Client: The target is bacterial 2-amino-4-hydroxy-6-hydroxymethyldihydropteridine pyrophosphokinase.

Target sequence: MPTAYINIGSNQGDRRANIARAVALIADTLNVKPQLSSAIESEPWGYNSDSPYLNIGLVFDTRLSPEALLDVLLSIERYISPASHRKPDGSYADRLIDIDLIAYGDTAIDMTLTPAGNSLTLPHPRMHLREFVLLPMLRLAPEWTHPVTGLTPADMLHQL

Starting minibinder: MTKFEKFMYEIIKDIEDTKIKNHEELMNLLTIAKAQADATGDLSEENQQKFREIKRGIIKEEDLEELKKQLIELIESVLKDYNQ

The two are predicted to dock like this:
């Protein structure tokens, strides 16, 4: 049964409550008992905001396809933070929550569309640039290797 | 009351309290509701077909208030089957 690695972030409102709500909805909707990392606080990626990000790693086993999994995760994200509350450019300043699918076992997917029309690339194409992704993943999946590069989370952290 | 039942009643309340403003928001609820219903193992073929019909109606942007009504009725049917 493949293991999914998820990253959840918030920089608006009660960041811990937003993350806890996302974790609870993921667990209940997928009927899983996820393992969580400790929280990582970081500066906003992409532009300045009033609040730093709080990020957590989340792992669980699933029989959902990576496409079906992404569609559920993004439906949860959008339910918590409807598009009407975001800036037209998709900036993080308007979002209550970000839910990112980082990895799905040793699966590599080079951009495809899910049944709901979401863009899927696995592993996440920018994970190697993001300390707030790599630190939780080092804790939760230290022996995971990137199926394209062969690098572990520790290897990628050393290249930052 | 189980977490499943609580969430399904929350969906109904969100719809009745006019918190769902457009087809995209309704699609997100439908996707989550379907995933939770599938996880029970109790989803009938009849109700699976109703999920598909509502999904098609949302994609075609049919009347939002009618789609909301259909989703509430479907959730009530799912809850009835779950409590059998």
């Amino acid at each position: 049964m493949p293991t999914a690695y998820i990253n959840i972030g918030s920089n608006q409102g009660d960041r811990r409550a937003n993350i806890a709500r996302a974790v609870a909805l993921i667990a209940d909707t997928l009927n899983v008992k996820p393992q969580l990392s400790s929280a990582i606080e970081s500066e906003p990626w992409g532009y300045n905001s009033d609040s730093p990000y709080l990020n957590i790693g989340l792992v669980f086993d699933t029989r959902l396809s990576p496409e079906a999994l992404l569609d559920v995760l993004l439906s949860i994200e959008r339910y918590i933070s409807p598009a009407s509350h975001r800036k037209p450019d998709g900036s993080y300043a308007d979002r209550l929550i970000d839910i990112d699918l980082i990895a799905y076992g040793d699966t590599a997917i080079d951009m495809t569309l899910t049944p709901a029309g979401n863009s899927l690339t696995l592993p996440h194409p920018r994970m190697h640039l993001r300390e707030f992704v790599l630190l939780p993943m080092l804790r939760l999946a230290p022996e995971w290797t990137h199926p394209v590069t062969g690098l572990t989370p520790a290897d990628m952290l050393h290249q930052l | 009351m189980t977490k499943f039942e609580k969430f399904m009643y929350e969906i109904i309340k969100d719809i009745e309290d006019t918190k769902i403003k457009n087809h995209e928001e309704l699609m997100n609820l439908l996707t989550i509701a379907k995933a939770q219903a599938d996880a029970t193992g109790d989803l009938s073929e009849e109700n699976q077909q109703k999920f598909r019909e509502i999904k098609r109606g949302i994609i075609k942007e049919e009347d939002l208030e009618e789609l909301k009504k259909q989703l509430i009725e479907l959730i009530e049917s799912v809850l009835k089957d779950y409590n059998q």

Consultant: None of these binders has been made or tested, so every structure and binding effect is a prediction.

Client: What happens when the binder takes K3R and I32Q?

Consultant: The pair is predicted to bind far worse than the start, which remains the incumbent. K3, on the binder's first helix, forms a salt bridge with target D28, while I32, on the second, rests against target S75, I76 and Y79. The variant has no reliable pose. Arginine keeps the charge, so a polar glutamine in a largely hydrophobic contact is the likelier problem, though this round cannot separate them.

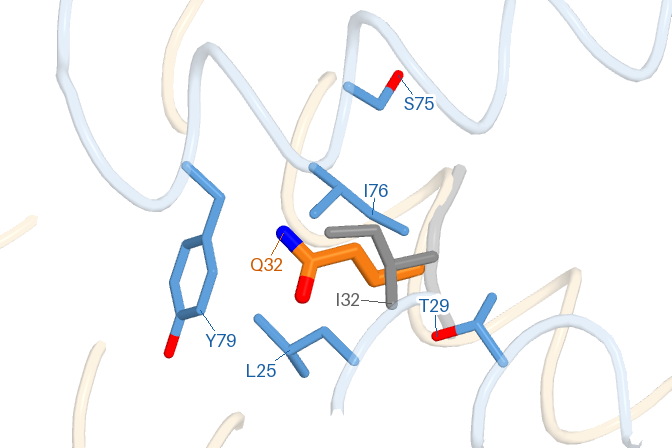
I32Q on the earlier design's pose, with the old side chain gray, the new one orange and target L25, T29, S75, I76 and Y79 blue. Throughout, dashed lines are the polar contacts of just the one model drawn; the text goes by what most predictions agree on, which may be fewer bonds.

Client: What about T31H?

Consultant: It scores far below the incumbent. T31, on the second helix, lies against target V72 and S75, and with histidine there the model cannot place the binder with confidence. A compact threonine probably fits close to this target helix in a way that an imidazole ring cannot.

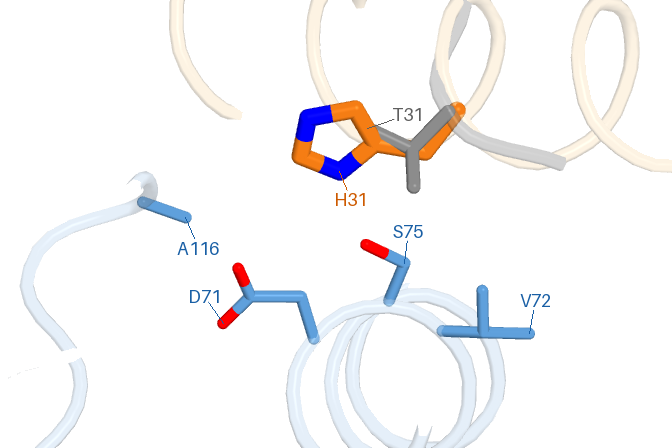
T31H on the earlier design's pose, beside target D71, V72 and S75.

Client: How does I32Y do?

Consultant: By the model, it is much less likely to bind. Isoleucine's packing against target S75, I76 and Y79 gives way to no dependable arrangement. Since the mutation comes alone, position 32 is itself sensitive. Tyrosine is longer, flatter and tipped with a hydroxyl, and presumably fits poorly where a branched aliphatic group sits.

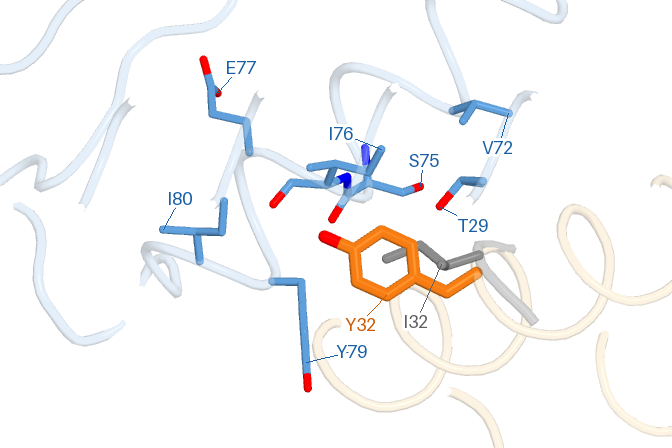
I32Y on the earlier design's pose, among target T29, S75, I76 and Y79.

Client: And E25Y?

Consultant: That underperforms the incumbent in silico. E25, early in the second helix, only grazes target loop residues P82 and S84, and the tyrosine variant's placement is uncertain. It trades a charge for an aromatic ring at the rim, but such faint contacts do not explain the loss.

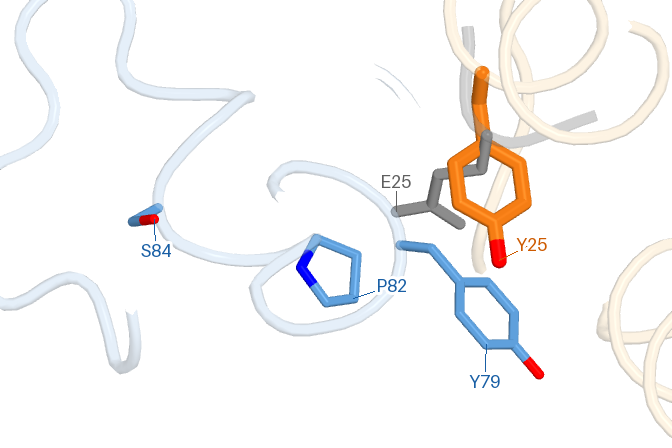
E25Y near target Y79, P82 and S84.

Client: What comes of E24I with L29V?

Consultant: Predicted binding is worse. Both sit on the second helix, where E24 just brushes target R78 and L29 leans on target Y79. No clear pose emerges afterward. The shorter valine may fall short of the ring, and two new beta-branched residues may weaken the helix, but neither mutation can be singled out.

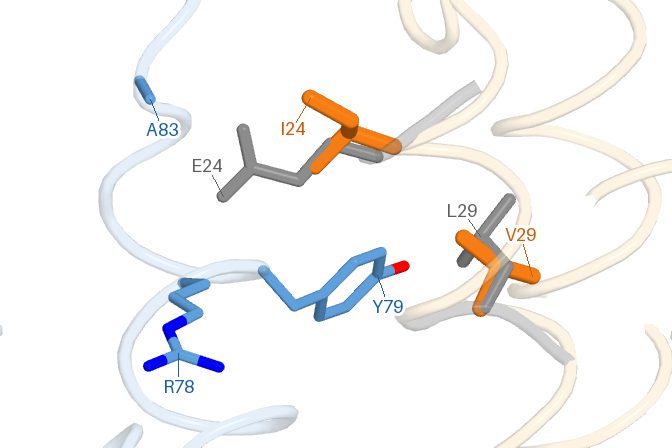
L29V and E24I with target R78, Y79 and A83.

Client: How about D14N with L29F?

Consultant: This variant scores far below the incumbent. Both original residues engage target Y79, D14 through a hydrogen bond from the first helix and L29 through packing. The replacements' contacts cannot be read reliably. Asparagine is a weaker hydrogen bond acceptor and phenylalanine needs more room, so either could disturb the hold on that tyrosine.

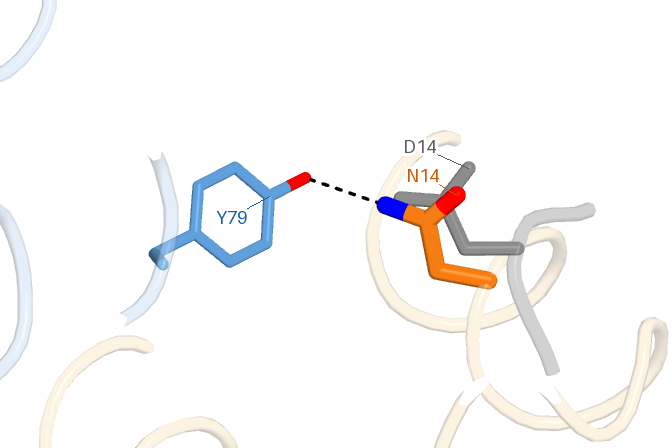
D14N beside target Y79.

Client: And L29I with T31K?

Consultant: Together they make binding much less likely, by the model. L29 normally meets target Y79, and T31 meets target V72 and S75, but the variant finds no convincing position. A long lysine may crowd position 31, as histidine seems to, although isoleucine's different branching at 29 could also contribute.

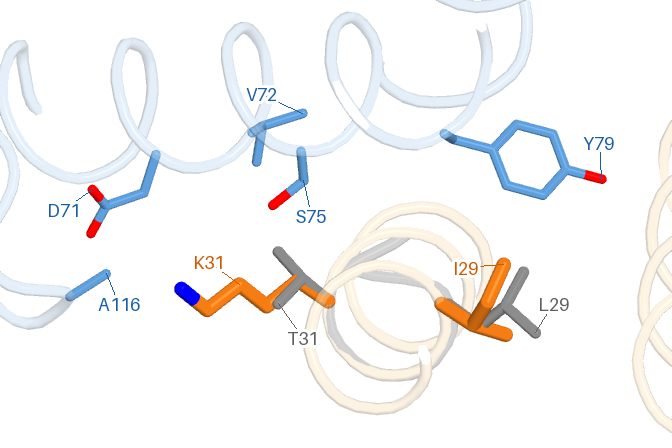
T31K and L29I with target D71, V72, S75 and Y79.

Client: What does T40Y do?

Consultant: It is predicted to bind better and becomes the incumbent. T40, late in the second helix, has no lasting contact with the target. Tyrosine reaches across to hydrogen bond with the backbone of target D28 and lie against target loop residue N31, so its length and hydroxyl plausibly extend the interface. Elsewhere, binder D14 now packs against target Y79, binder A35 meets target V72, and binder Q36 shifts its hydrogen bond from target T29 to the D28 backbone.

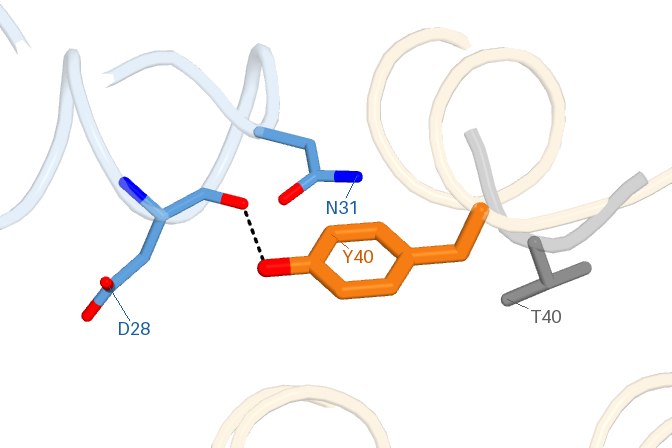
T40Y with target D28 and N31.

Client: With Y40 in place, what about E25R and I32Y?

Consultant: The combination underperforms badly in silico. In this incumbent, E25 touches target P82 and hydrogen bonds to target S84, while I32 nestles among target T29, S75, I76 and Y79. The variant has no trustworthy pose. I32Y alone is already very costly in the starting design and may suffice here, leaving the effect of the charge reversal unknown.

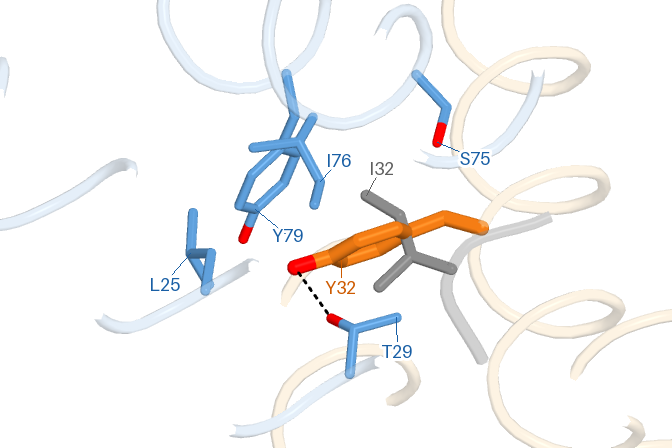
I32Y among target L25, T29, S75, I76 and Y79.

Client: How does Q36T fare?

Consultant: It scores far above the incumbent and is carried forward with Y40. Q36, on the second helix, rests on target T29 and hydrogen bonds to the backbone of target D28. With threonine, the binder's own backbone bonds to the backbone of target T29. Binder F7 also gains packing against target T29, and binder T31 against target D71. The shorter side chain may let the two proteins settle closer together.

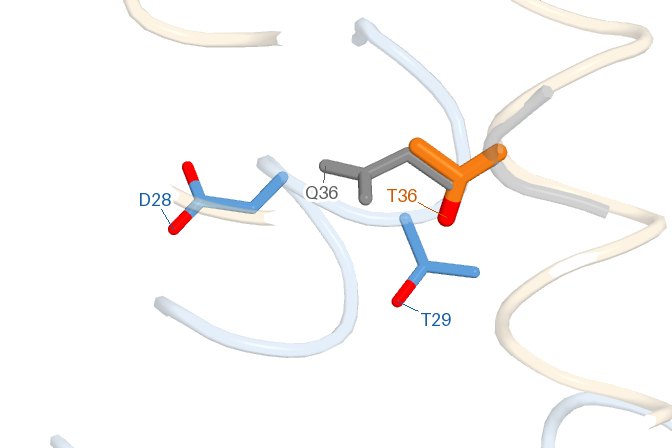
Q36T with target D28 and T29.

Client: What about A35N?

Consultant: The model rates it much less likely to bind than the new incumbent. A35, on the second helix, sets its methyl group against target V72, whereas asparagine leaves the docking unresolved. That nonpolar spot probably offers a larger, polar amide neither room nor hydrogen bond partners.

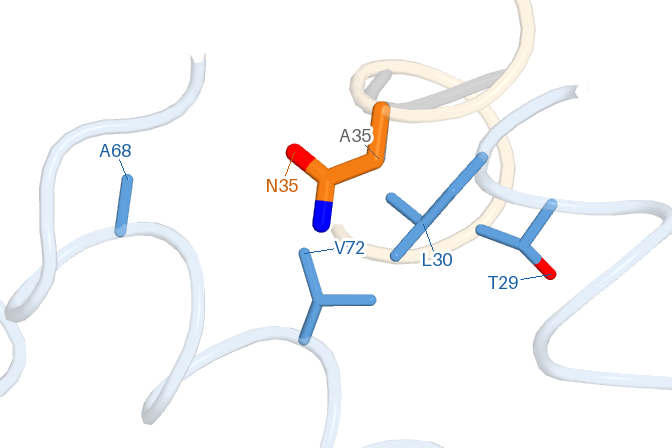
A35N on the earlier design's pose, near target T29, L30, A68 and V72.

Client: And K3N?

Consultant: It is predicted to bind worse. K3 both packs against target D28 and forms a salt bridge with it. The shorter, neutral asparagine keeps no steady contact, and binder T31 also loses touch with target D71. Lysine's reach, its charge or both appear useful here.

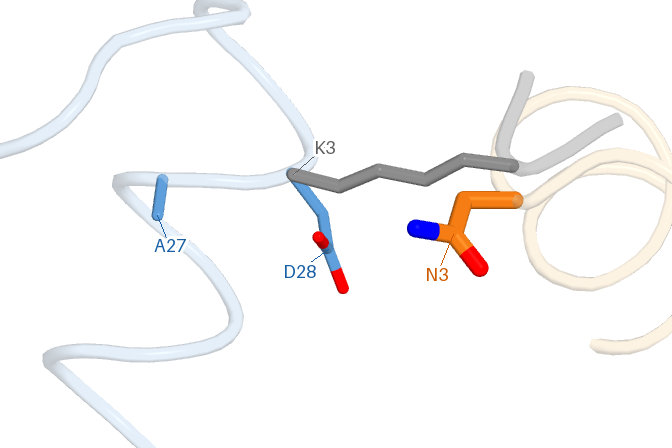
K3N near target A27 and D28.

Client: What happens with I32K and T36K?

Consultant: They score far below the incumbent. I32 fills the space among target T29, S75, I76 and Y79, and T36 makes the backbone bond to target T29. With two lysines, no credible complex is modelled. Burying a charge at 32 and restoring a long side chain at 36 are both plausible costs, in unknown proportions.

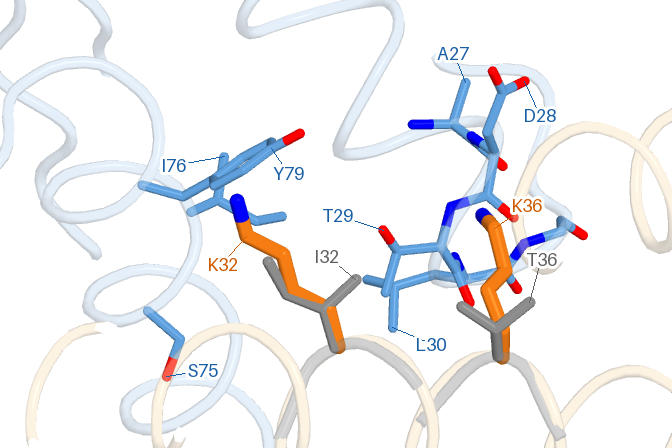
I32K and T36K on the earlier design's pose, with target D28, T29, S75, I76 and Y79.

Client: How about K3R with N28H?

Consultant: This pair underperforms by a wide margin in silico. K3 pairs with target D28, and binder N28, on the second helix, lies against target S75 and R78. Where the variant sits is unclear. Histidine may be too bulky, but arginine appears only alongside other mutations, so keeping the charge does not prove it harmless.

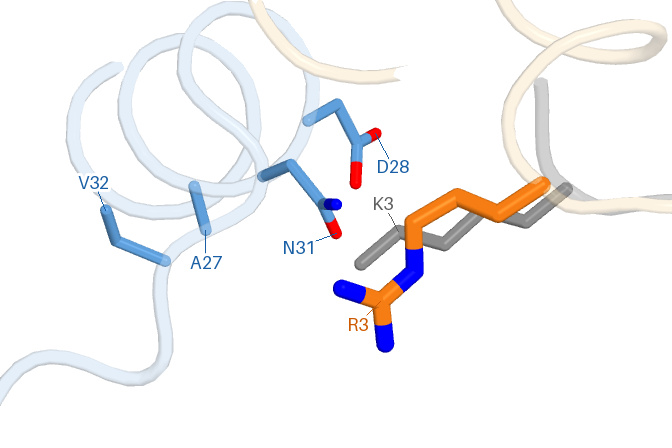
K3R on the earlier design's pose, near target A27, D28, N31 and V32.

Client: And K3G?

Consultant: Binding is predicted to be far worse. Glycine removes the side chain that packs and pairs with target D28, and the pose becomes unreliable. Asparagine also gives up those contacts at a smaller cost, so glycine's flexibility may additionally loosen the start of the first helix.

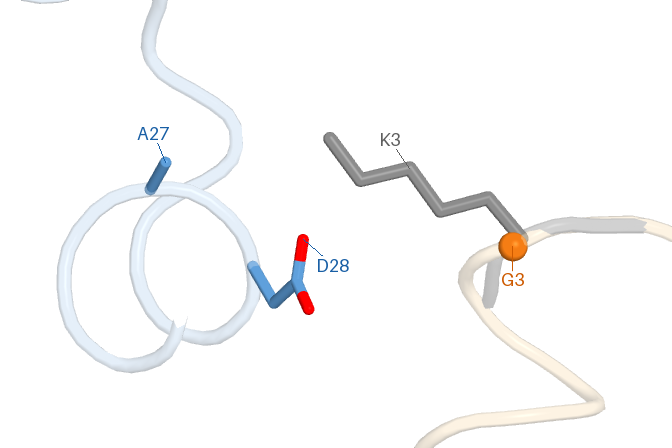
K3G on the earlier design's pose, beside target A27 and D28.

Client: What do I32F and Y40N do together?

Consultant: They leave the design much less likely to bind, by the model. I32 sits among target T29, S75, I76 and Y79, while Y40 reaches target N31 and the D28 backbone. Neither replacement can be placed with confidence. Phenylalanine is hydrophobic but may be too large, and asparagine may be too short to stand in for tyrosine. Either could account for the drop.

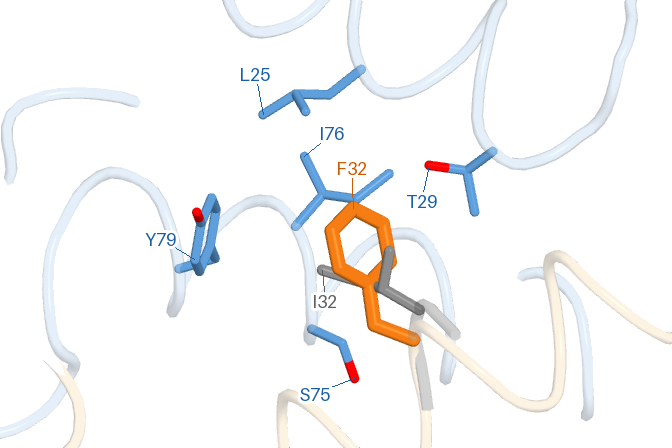
I32F among target L25, T29, S75, I76 and Y79.

Client: What about F7L with E10M?

Consultant: The pair outperforms the incumbent in silico, and both mutations are kept. On the first helix, F7 contacts target L25, D28 and T29, and leucine retains D28 and T29. E10 has no steady partner, whereas methionine lies against target Y79. That flexible, nonpolar cover for the ring may explain the gain, though neither mutation is tried alone. Meanwhile, binder K3 loses its salt bridge but still touches target D28, and binder I32 loses contact with target T29.

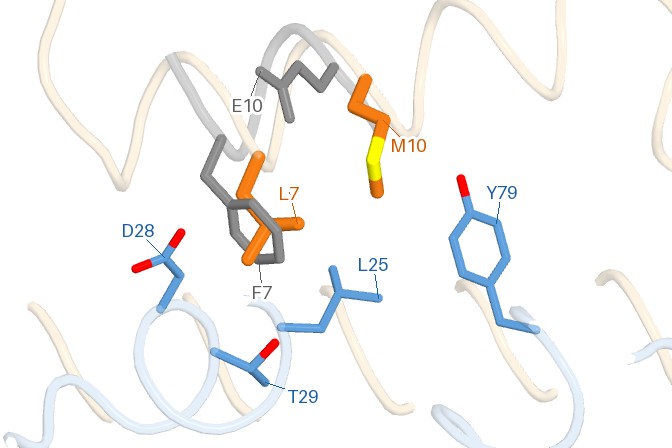
F7L and E10M with target L25, D28, T29 and Y79.

Client: Which design ranks highest overall?

Consultant: The one carrying F7L, E10M, Q36T and T40Y. It is predicted to bind far better than the start, with a confidently modelled interface.

Its sequence: MTKFEKLMYMIIKDIEDTKIKNHEELMNLLTIAKATADAYGDLSEENQQKFREIKRGIIKEEDLEELKKQLIELIESVLKDYNQ

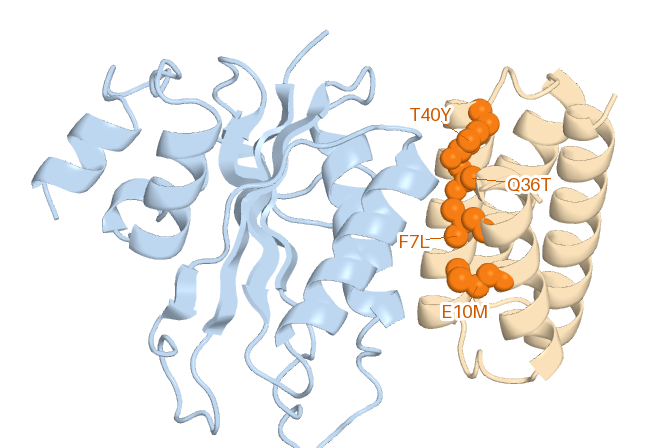
The whole final complex, with the target pale blue, the binder pale orange and the side chains changed by F7L, E10M, Q36T and T40Y as orange spheres.

Client: So what does this target want from a binder?

Consultant: The predictions favor a close-fitting second helix with compact side chains at its center. That means isoleucine at 32 against target S75, I76 and Y79, threonine at 31 against target D71, V72 and S75, and alanine at 35 against target V72. On either side, binder N28 meets target S75 and R78, and binder A39 meets target L30.

Around target Y79, the favored design supplies nonpolar packing from M10 and L29 and a hydrogen bond from D14. Along target D28 to N31, the predictions favor a short threonine at 36, which allows a backbone hydrogen bond when introduced, and a tyrosine at 40 long enough to reach the target backbone. Binder L7 and K3 pack against the same stretch, and lysine is preferred to asparagine or glycine even though the best design lacks its salt bridge.

They disfavor tyrosine at 32 or 25, histidine at 31 and asparagine at 35. Glutamine, lysine or phenylalanine at 32, lysine at 31 or 36, and replacements for L29 also look risky, though that evidence comes only from paired mutations. Overall, the predictions favor keeping the center snug and adding reach where a side chain falls short of the target.